The target is putative cysteine repeat modular protein 1 (PbCRM1) from Campylobacter hominis.

Target sequence: MIFDELKEKLKLIPIANYAQIAQNGDYLIYDSSSRENANTQIRNFQIILARNTLEMETYSILKELKDMEDKIFRFESERRQTILNGVKSAFITNTLYAYIFSLEIKEKRVC

Starting antibody Fv, numbered sequentially along each chain: VH: QVQLVQSGGGLVKPGGSLRLSCAASGFDLNNYAMSWIRQAPGKGLEWVSDIAALSDRTEYADFVKGRLTISRDNVKNSMYLHMNSLRVEDTAVYYCARGPLAESVWGQGTLVTVSA VL: EIVMTQSPGTLSLSPGETATLSCRASQMVKSKYVAWYQQRRGQAPRLLIYGASRRATDTPDRFRGSGSGTDFILTISRLEPEDFAVYYCQYQENYLQTFGQGTKLEIK

Structure prediction before any mutation:
Amino acid sequence: MIFDELKEKLKLIPIANYAQIAQNGDYLIYDSSSRENANTQIRNFQIILARNTLEMETYSILKELKDMEDKIFRFESERRQTILNGVKSAFITNTLYAYIFSLEIKEKRVC
Amino acid sequence: QVQLVQSGGGLVKPGGSLRLSCAASGFDLNNYAMSWIRQAPGKGLEWVSDIAALSDRTEYADFVKGRLTISRDNVKNSMYLHMNSLRVEDTAVYYCARGPLAESVWGQGTLVTVSA
Amino acid sequence: EIVMTQSPGTLSLSPGETATLSCRASQMVKSKYVAWYQQRRGQAPRLLIYGASRRATDTPDRFRGSGSGTDFILTISRLEPEDFAVYYCQYQENYLQTFGQGTKLEIK
Repeated sequence: MIFDELKEKLKLIPIANYAQIAQNGDYLIYDSSSRENANTQIRNFQIILARNTLEMETYSILKELKDMEDKIFRFESERRQTILNGVKSAFITNTLYAYIFSLEIKEKRVC
Repeated sequence: QVQLVQSGGGLVKPGGSLRLSCAASGFDLNNYAMSWIRQAPGKGLEWVSDIAALSDRTEYADFVKGRLTISRDNVKNSMYLHMNSLRVEDTAVYYCARGPLAESVWGQGTLVTVSA
Repeated sequence: EIVMTQSPGTLSLSPGETATLSCRASQMVKSKYVAWYQQRRGQAPRLLIYGASRRATDTPDRFRGSGSGTDFILTISRLEPEDFAVYYCQYQENYLQTFGQGTKLEIK
């Protein structure tokens, strides 16, 4: 399943919600599942890069964001479309900051 | 301009209740972790409670032990401290604050007096 | 639980002198989570130093923070009359926050 692939290949810590983020790390939330049509499954995920606010430098974080984008799009295939709907950022705590990738994966079903 | 404006303090009897308000302007309060810090007359700063950004996770100092509740209203861009079962030792100036960043922001302080 | 212990409790000096304020943590802590605040009489606290050694916005360069592990120092060179105030160290690691008891810097 794509969830396990994301978790294992990107070395993400699965969590249910943002309240579980207590330290630096790379996290995965499974948001939702739906169908576009009879043959296509849509799954929505968030990938969260949590970083200490004082350890971040502009060039370094831009490189991390690009590297994660590149890794996300490696999941593209003939039967799988990977859509990055955006990257946003916000503080988790006063000392912990999040970069949040909103990820949609469309997969063709195999009958 | 970024600022925090406080209200809601006053005089209350032991066992009473009070709600402190902290209104933010110049920034979206929902994007930041927020704190309540208190200072008894002639005493030092004492952390009371935090509310995290992006979640409803709250943390409390041991001495509040279920008597105080921090909350946030994103529509009003405001944070609250709901105070119940107040004791004389809760008498203090209460500050709301946006944490220790290069540009941390503190409210002006609100006096709460708990007296028979 | 991490306790921040400040010393001395009161420090009496004259303008132009150098103040050295100490803050000790009860266990090893990360410098990036240590901060210093100034509180003048009748005012809200003001952030001076964060990350143990970084000056906050509008903090004069005569304020210098240092230290690591369990021992942290605030040094105030060339004391000005407005520097005579109470100083607090603070530790805040994500969801954990605590203040030292304060050091009062008073004019001799």

All structures and effects on binding here are computed predictions, not measurements.

Round 1 makes heavy Y32F/A33W in CDR-H1, where Y32 rests against target F91 and A33 against target T93. The pair underperforms badly in silico, and no reliable pose emerges. Tryptophan probably cannot fit where a methyl group meets the target strand, though the lost hydroxyl may also matter.

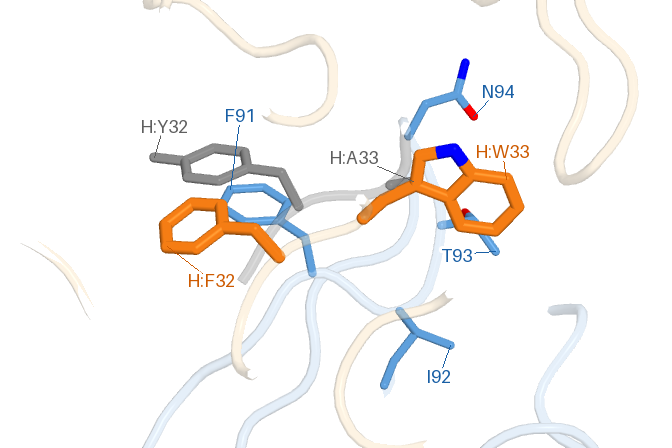
Heavy Y32F/A33W by target F91, I92, T93 and N94, with old side chains gray, new ones orange and target residues blue. Throughout, dashed lines are the polar contacts of just the one model drawn; some don't hold up in repeat predictions, and the text doesn't count them.

Round 2 combines heavy L54F with light E93L. The CDR-H2 leucine packs against target Y18, A90 and I100, while the CDR-L3 glutamate only grazes target T95. Binding is predicted to weaken. The phenylalanine keeps those partners and adds target K88, the new leucine stays peripheral, and the salt bridge to target E55 passes from light K32 to light K30. These contacts offer no clear explanation.

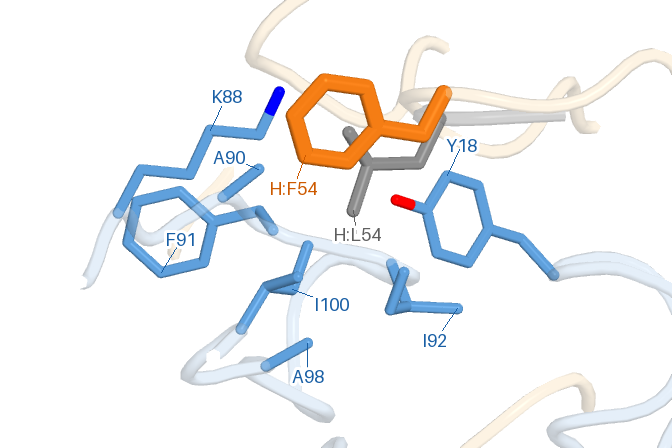
Heavy L54F among target residues including Y18, K88, A90 and I100.

Round 3 pairs heavy A102G, at a CDR-H3 position with no steady target contact, with light K32I in CDR-L1. The lysine lies against target N52 and forms a salt bridge with target E55. This design outperforms the start in silico and becomes the template. The isoleucine packs on target N52, L54 and E55, and the backbone hydrogen bond to target F91 shifts from heavy N31 to heavy L54. Covering the target's leucine may be worth more than an exposed charge pair, although the glycine, still out of contact, could help by relaxing its loop.

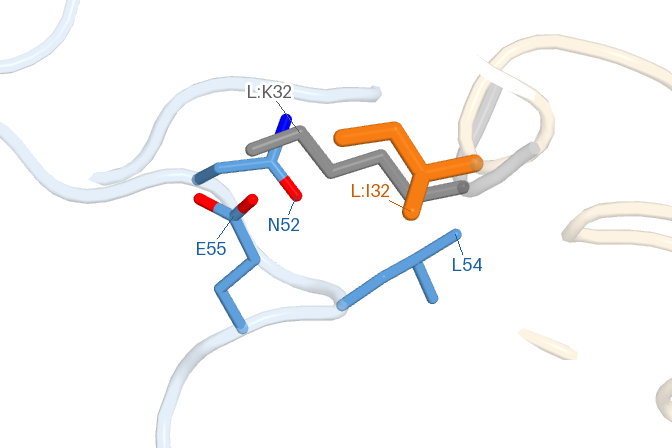
Light K32I beside target N52, L54 and E55.

Round 4 tries heavy A53P with light Y50R. The alanine touches target F91 and makes a backbone hydrogen bond with target I92, and the framework tyrosine packs on target L54. Predicted binding falls sharply. Proline still touches the strand, but the backbone bonds from heavy positions 53 and 54 are gone, and the arginine hardly reaches target L54. Proline lacks an amide hydrogen and restricts the backbone, so it plausibly spoils the pairing.

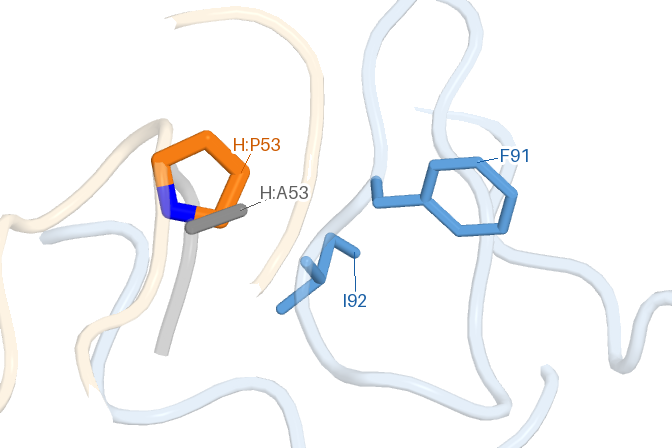
Heavy A53P against target F91 and I92.

In round 5 the replacements are heavy P100F, where the CDR-H3 proline just brushes target N94, and light Y50F, again at the ring on target L54. The result underperforms the template in silico. Heavy F100 gains a backbone hydrogen bond to target N94 and light F50 keeps its packing, but light N94 loses a hydrogen bond to target T93. None of this clearly accounts for the decline.

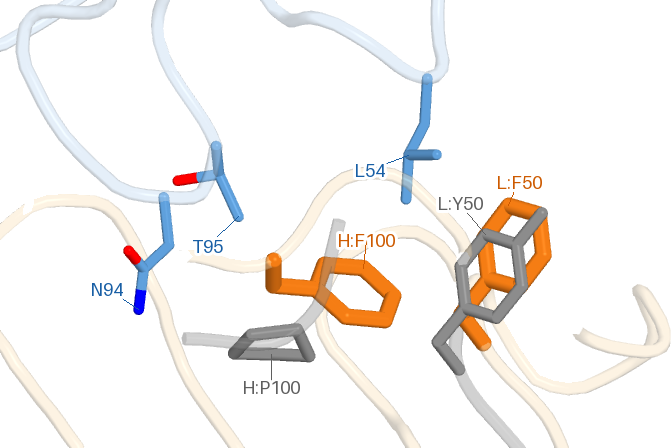
Heavy P100F and light Y50F near target L54, N94 and T95.

Round 6 changes neighbors, heavy L54I/S55H. Besides its backbone bond to target F91, the leucine contacts target Y18, I92 and I100, and the serine sits against target Y18 and A19. The prediction is much weaker binding, with no dependable placement. Branching near the backbone at one position and a ring at the other may crowd the CDR-H2 tip against the target helix.

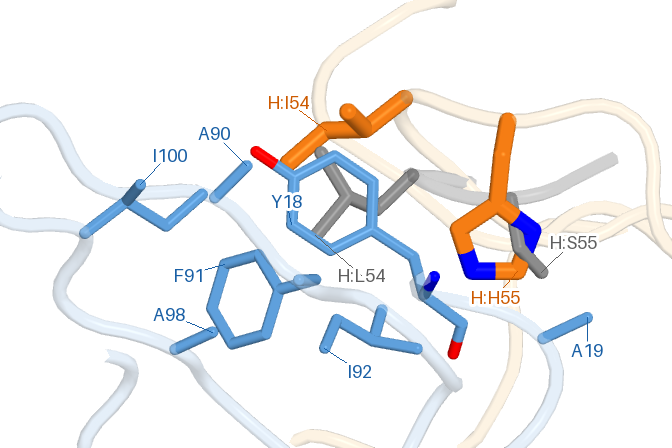
Heavy L54I/S55H with target residues including Y18, A19, I92 and I100.

Round 7 introduces light G51E/N94D. The CDR-L2 glycine is at the fringe of target L54, while the CDR-L3 asparagine hydrogen-bonds to target T93, T95 and the A22 backbone and packs on target L96. This variant falls far behind in silico, and its pose is uncertain. Aspartate cannot donate hydrogen bonds as the amide does, and glutamate adds bulk and charge near a hydrophobic residue. Either could be responsible.

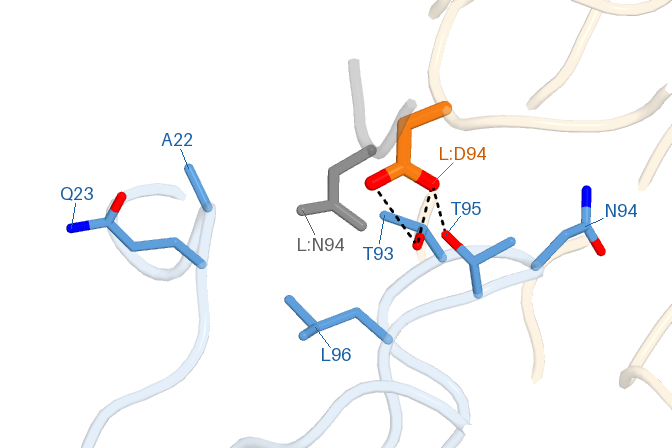
Light N94D by target residues including A22, T93, T95 and L96.

Round 8 makes heavy R57K/P100N. The CDR-H2 arginine packs on target A19 and hydrogen-bonds to its backbone, and the proline is the one skimming target N94. The pair is predicted to weaken binding greatly. Lysine keeps the packing without the hydrogen bond, and the asparagine lies on target F91 as the backbone pairing rearranges. The guanidinium's reach may matter, and a polar amide may be a poor partner for that ring.

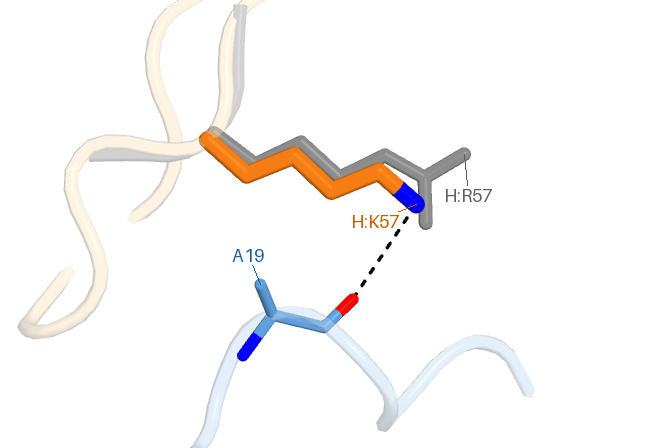
Heavy R57K next to target A19.

Round 9 takes heavy N31I/P100E, both at positions that make only glancing contact in the template, with target F91 and N94 respectively. It underperforms in silico. Neither new side chain engages firmly, and light R54 loses its contact with target L54. A carboxylate near the ring of target F91 may be unfavorable, but its effect is not isolated.

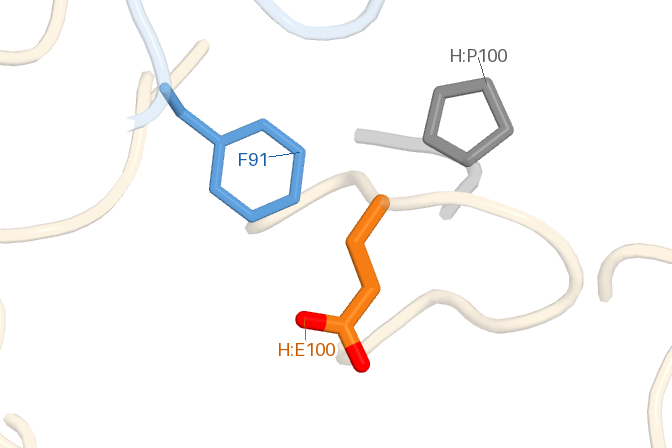
Heavy P100E near target F91, with the old binder laid onto the new pose.

Round 10 joins heavy S55I, at the serine against target Y18 and A19, to light G51M, at the glycine bordering target L54. Computed binding is far poorer, and the complex has no trustworthy pose. Both replacements enlarge very small residues, and each position has now featured in another such result, suggesting limited room.

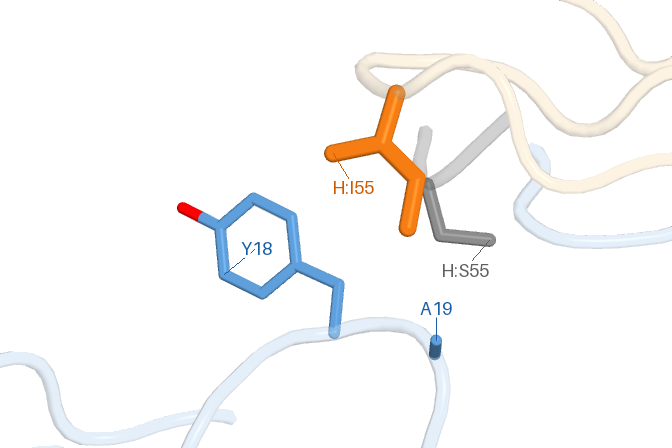
Heavy S55I beside target Y18 and A19.

Round 11 puts a smaller branched residue at the same serine, heavy S55V, along with light Y33Q. That CDR-L1 tyrosine hydrogen-bonds to target N52 and packs on target T95. The design underperforms by a wide margin in silico and cannot be placed with confidence. Even valine may be too broad here, or glutamine may be unable to replace a rigid ring spanning those target residues.

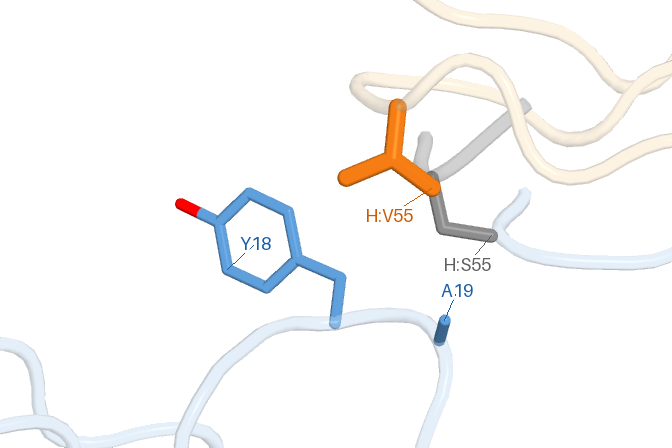
Heavy S55V with target Y18 and A19.

Round 12 tests light I32F/Y50R. Both old residues contact target L54, and the isoleucine also meets target N52 and E55. Predicted binding is essentially unchanged, so the round 3 template stays. The phenylalanine keeps only target N52 and the arginine has no steady contact, while heavy A33 and S35 pick up target N94, perhaps compensating. Tolerance of the arginine here points toward heavy A53P as the main problem in round 4.

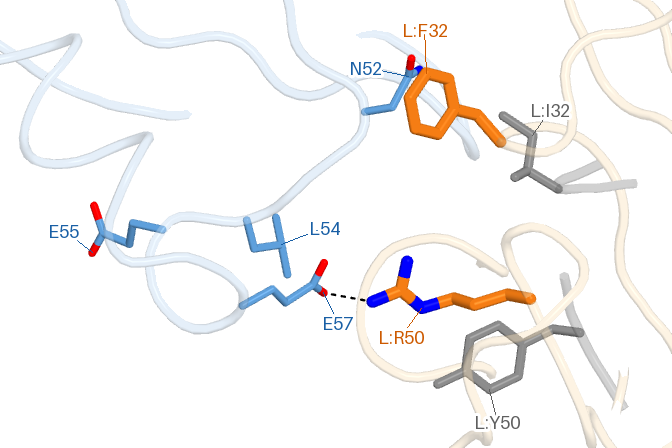
Light I32F/Y50R near target N52, L54, E55 and E57.

Round 13 uses light Y33Q/N94L, removing the tyrosine between target N52 and T95 and the asparagine bonded to target A22, T93 and T95. A large loss of binding is predicted, again without a credible pose. Leucine's side chain cannot hydrogen-bond, which probably leaves polar groups unsatisfied, though light Y33Q also appears in round 11 and could be sufficient alone.

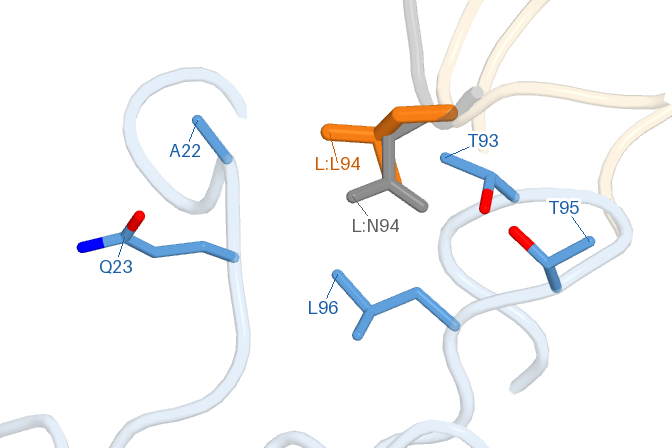
Light N94L among target A22, Q23, T93, T95 and L96.

Round 14 makes heavy A53G/P100I, at the alanine that touches target F91 and pairs with target I92, and the proline at the edge of target N94. The combination is predicted to strengthen binding and becomes the template. Glycine retains the backbone bond, isoleucine packs on target F91 and N94, and heavy N31 regains its backbone bond to target F91 from heavy L54. An aliphatic side chain may suit this spot better than the aromatic or polar ones tried, while glycine may let the strand settle. The light N94 bond to target T93 is lost here too, so it seems dispensable.

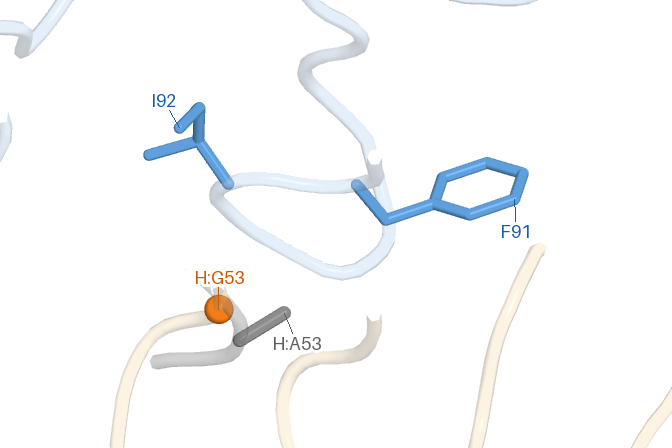
Heavy A53G against target F91 and I92.

Round 15 applies heavy L54M/G99P. The leucine now packs on target Y18, A90 and I92, and the CDR-H3 glycine only skirts target N94. The new template outperforms this variant in silico. Methionine extends to target K88 and I100 as well, and proline packs on target N94. As in round 2, broader contact brings no benefit; methionine's flexibility or a stiffened loop may be the cost.

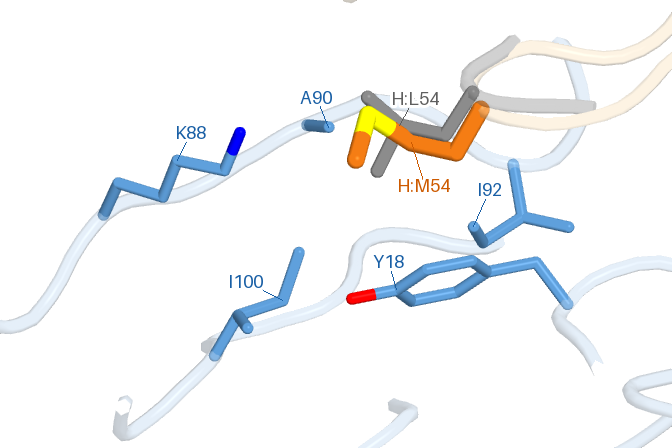
Heavy L54M among target Y18, K88, A90, I92 and I100.

Round 16 brings heavy S55T/L101Y, replacing the serine on target Y18 and A19 and a CDR-H3 leucine on target L54. Binding is predicted to weaken markedly. Threonine keeps the serine's contacts and tyrosine adds target T53, but heavy L54 lets go of target I92 and heavy I100 of target N94. Added bulk at either site may push the loops off their seats.

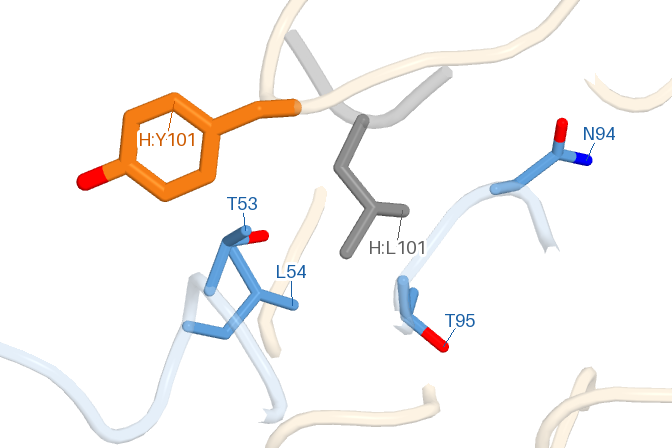
Heavy L101Y near target T53, L54, N94 and T95.

The best design is the round 14 template, carrying heavy A53G/P100I/A102G and light K32I. It far outperforms the start in silico, although its predicted interface is only moderately confident.

Final sequence: VH: QVQLVQSGGGLVKPGGSLRLSCAASGFDLNNYAMSWIRQAPGKGLEWVSDIAGLSDRTEYADFVKGRLTISRDNVKNSMYLHMNSLRVEDTAVYYCARGILGESVWGQGTLVTVSA VL: EIVMTQSPGTLSLSPGETATLSCRASQMVKSIYVAWYQQRRGQAPRLLIYGASRRATDTPDRFRGSGSGTDFILTISRLEPEDFAVYYCQYQENYLQTFGQGTKLEIK

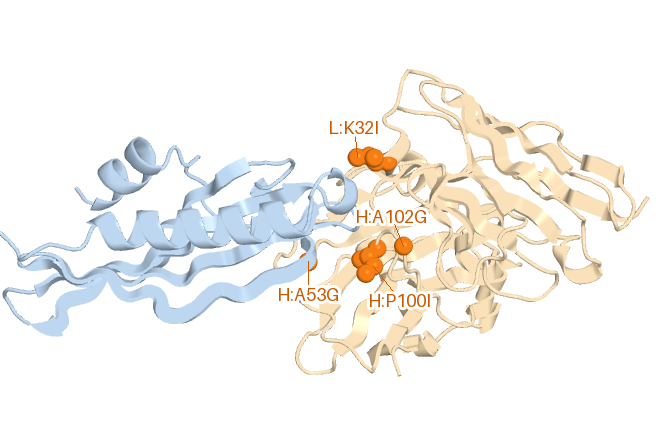
The final complex, with the target pale blue, the binder pale orange and side chains that differ from the start as orange spheres.

The predictions favor a binder that lies close along the target strand from A90 to T93, with backbone hydrogen bonds from heavy N31 to target F91 and from heavy G53 to target I92. They favor small residues at heavy 33, 53 and 55, leucine at heavy 54 against target Y18, and arginine at heavy 57 reaching the target A19 backbone. Aliphatic side chains suit heavy 100, on target F91, and heavy 101 and light 32, around target L54, where light 32 and 50 allow some variation. Light K30 supplies the salt bridge to target E55.

On the polar side, the favored arrangement keeps light Y33 on target N52 and T95, light Q92 on target N94, light N94 bonded to target A22 and T95, and light Y95 bonded to the target I21 backbone. The predictions argue against proline at heavy 53, polar side chains at heavy 100, enlarging heavy 33, heavy 55 or light 51, and giving up light Y33 or N94. Because every replacement came with a partner, these preferences remain inferences, best supported where a pattern repeats, as at heavy S55.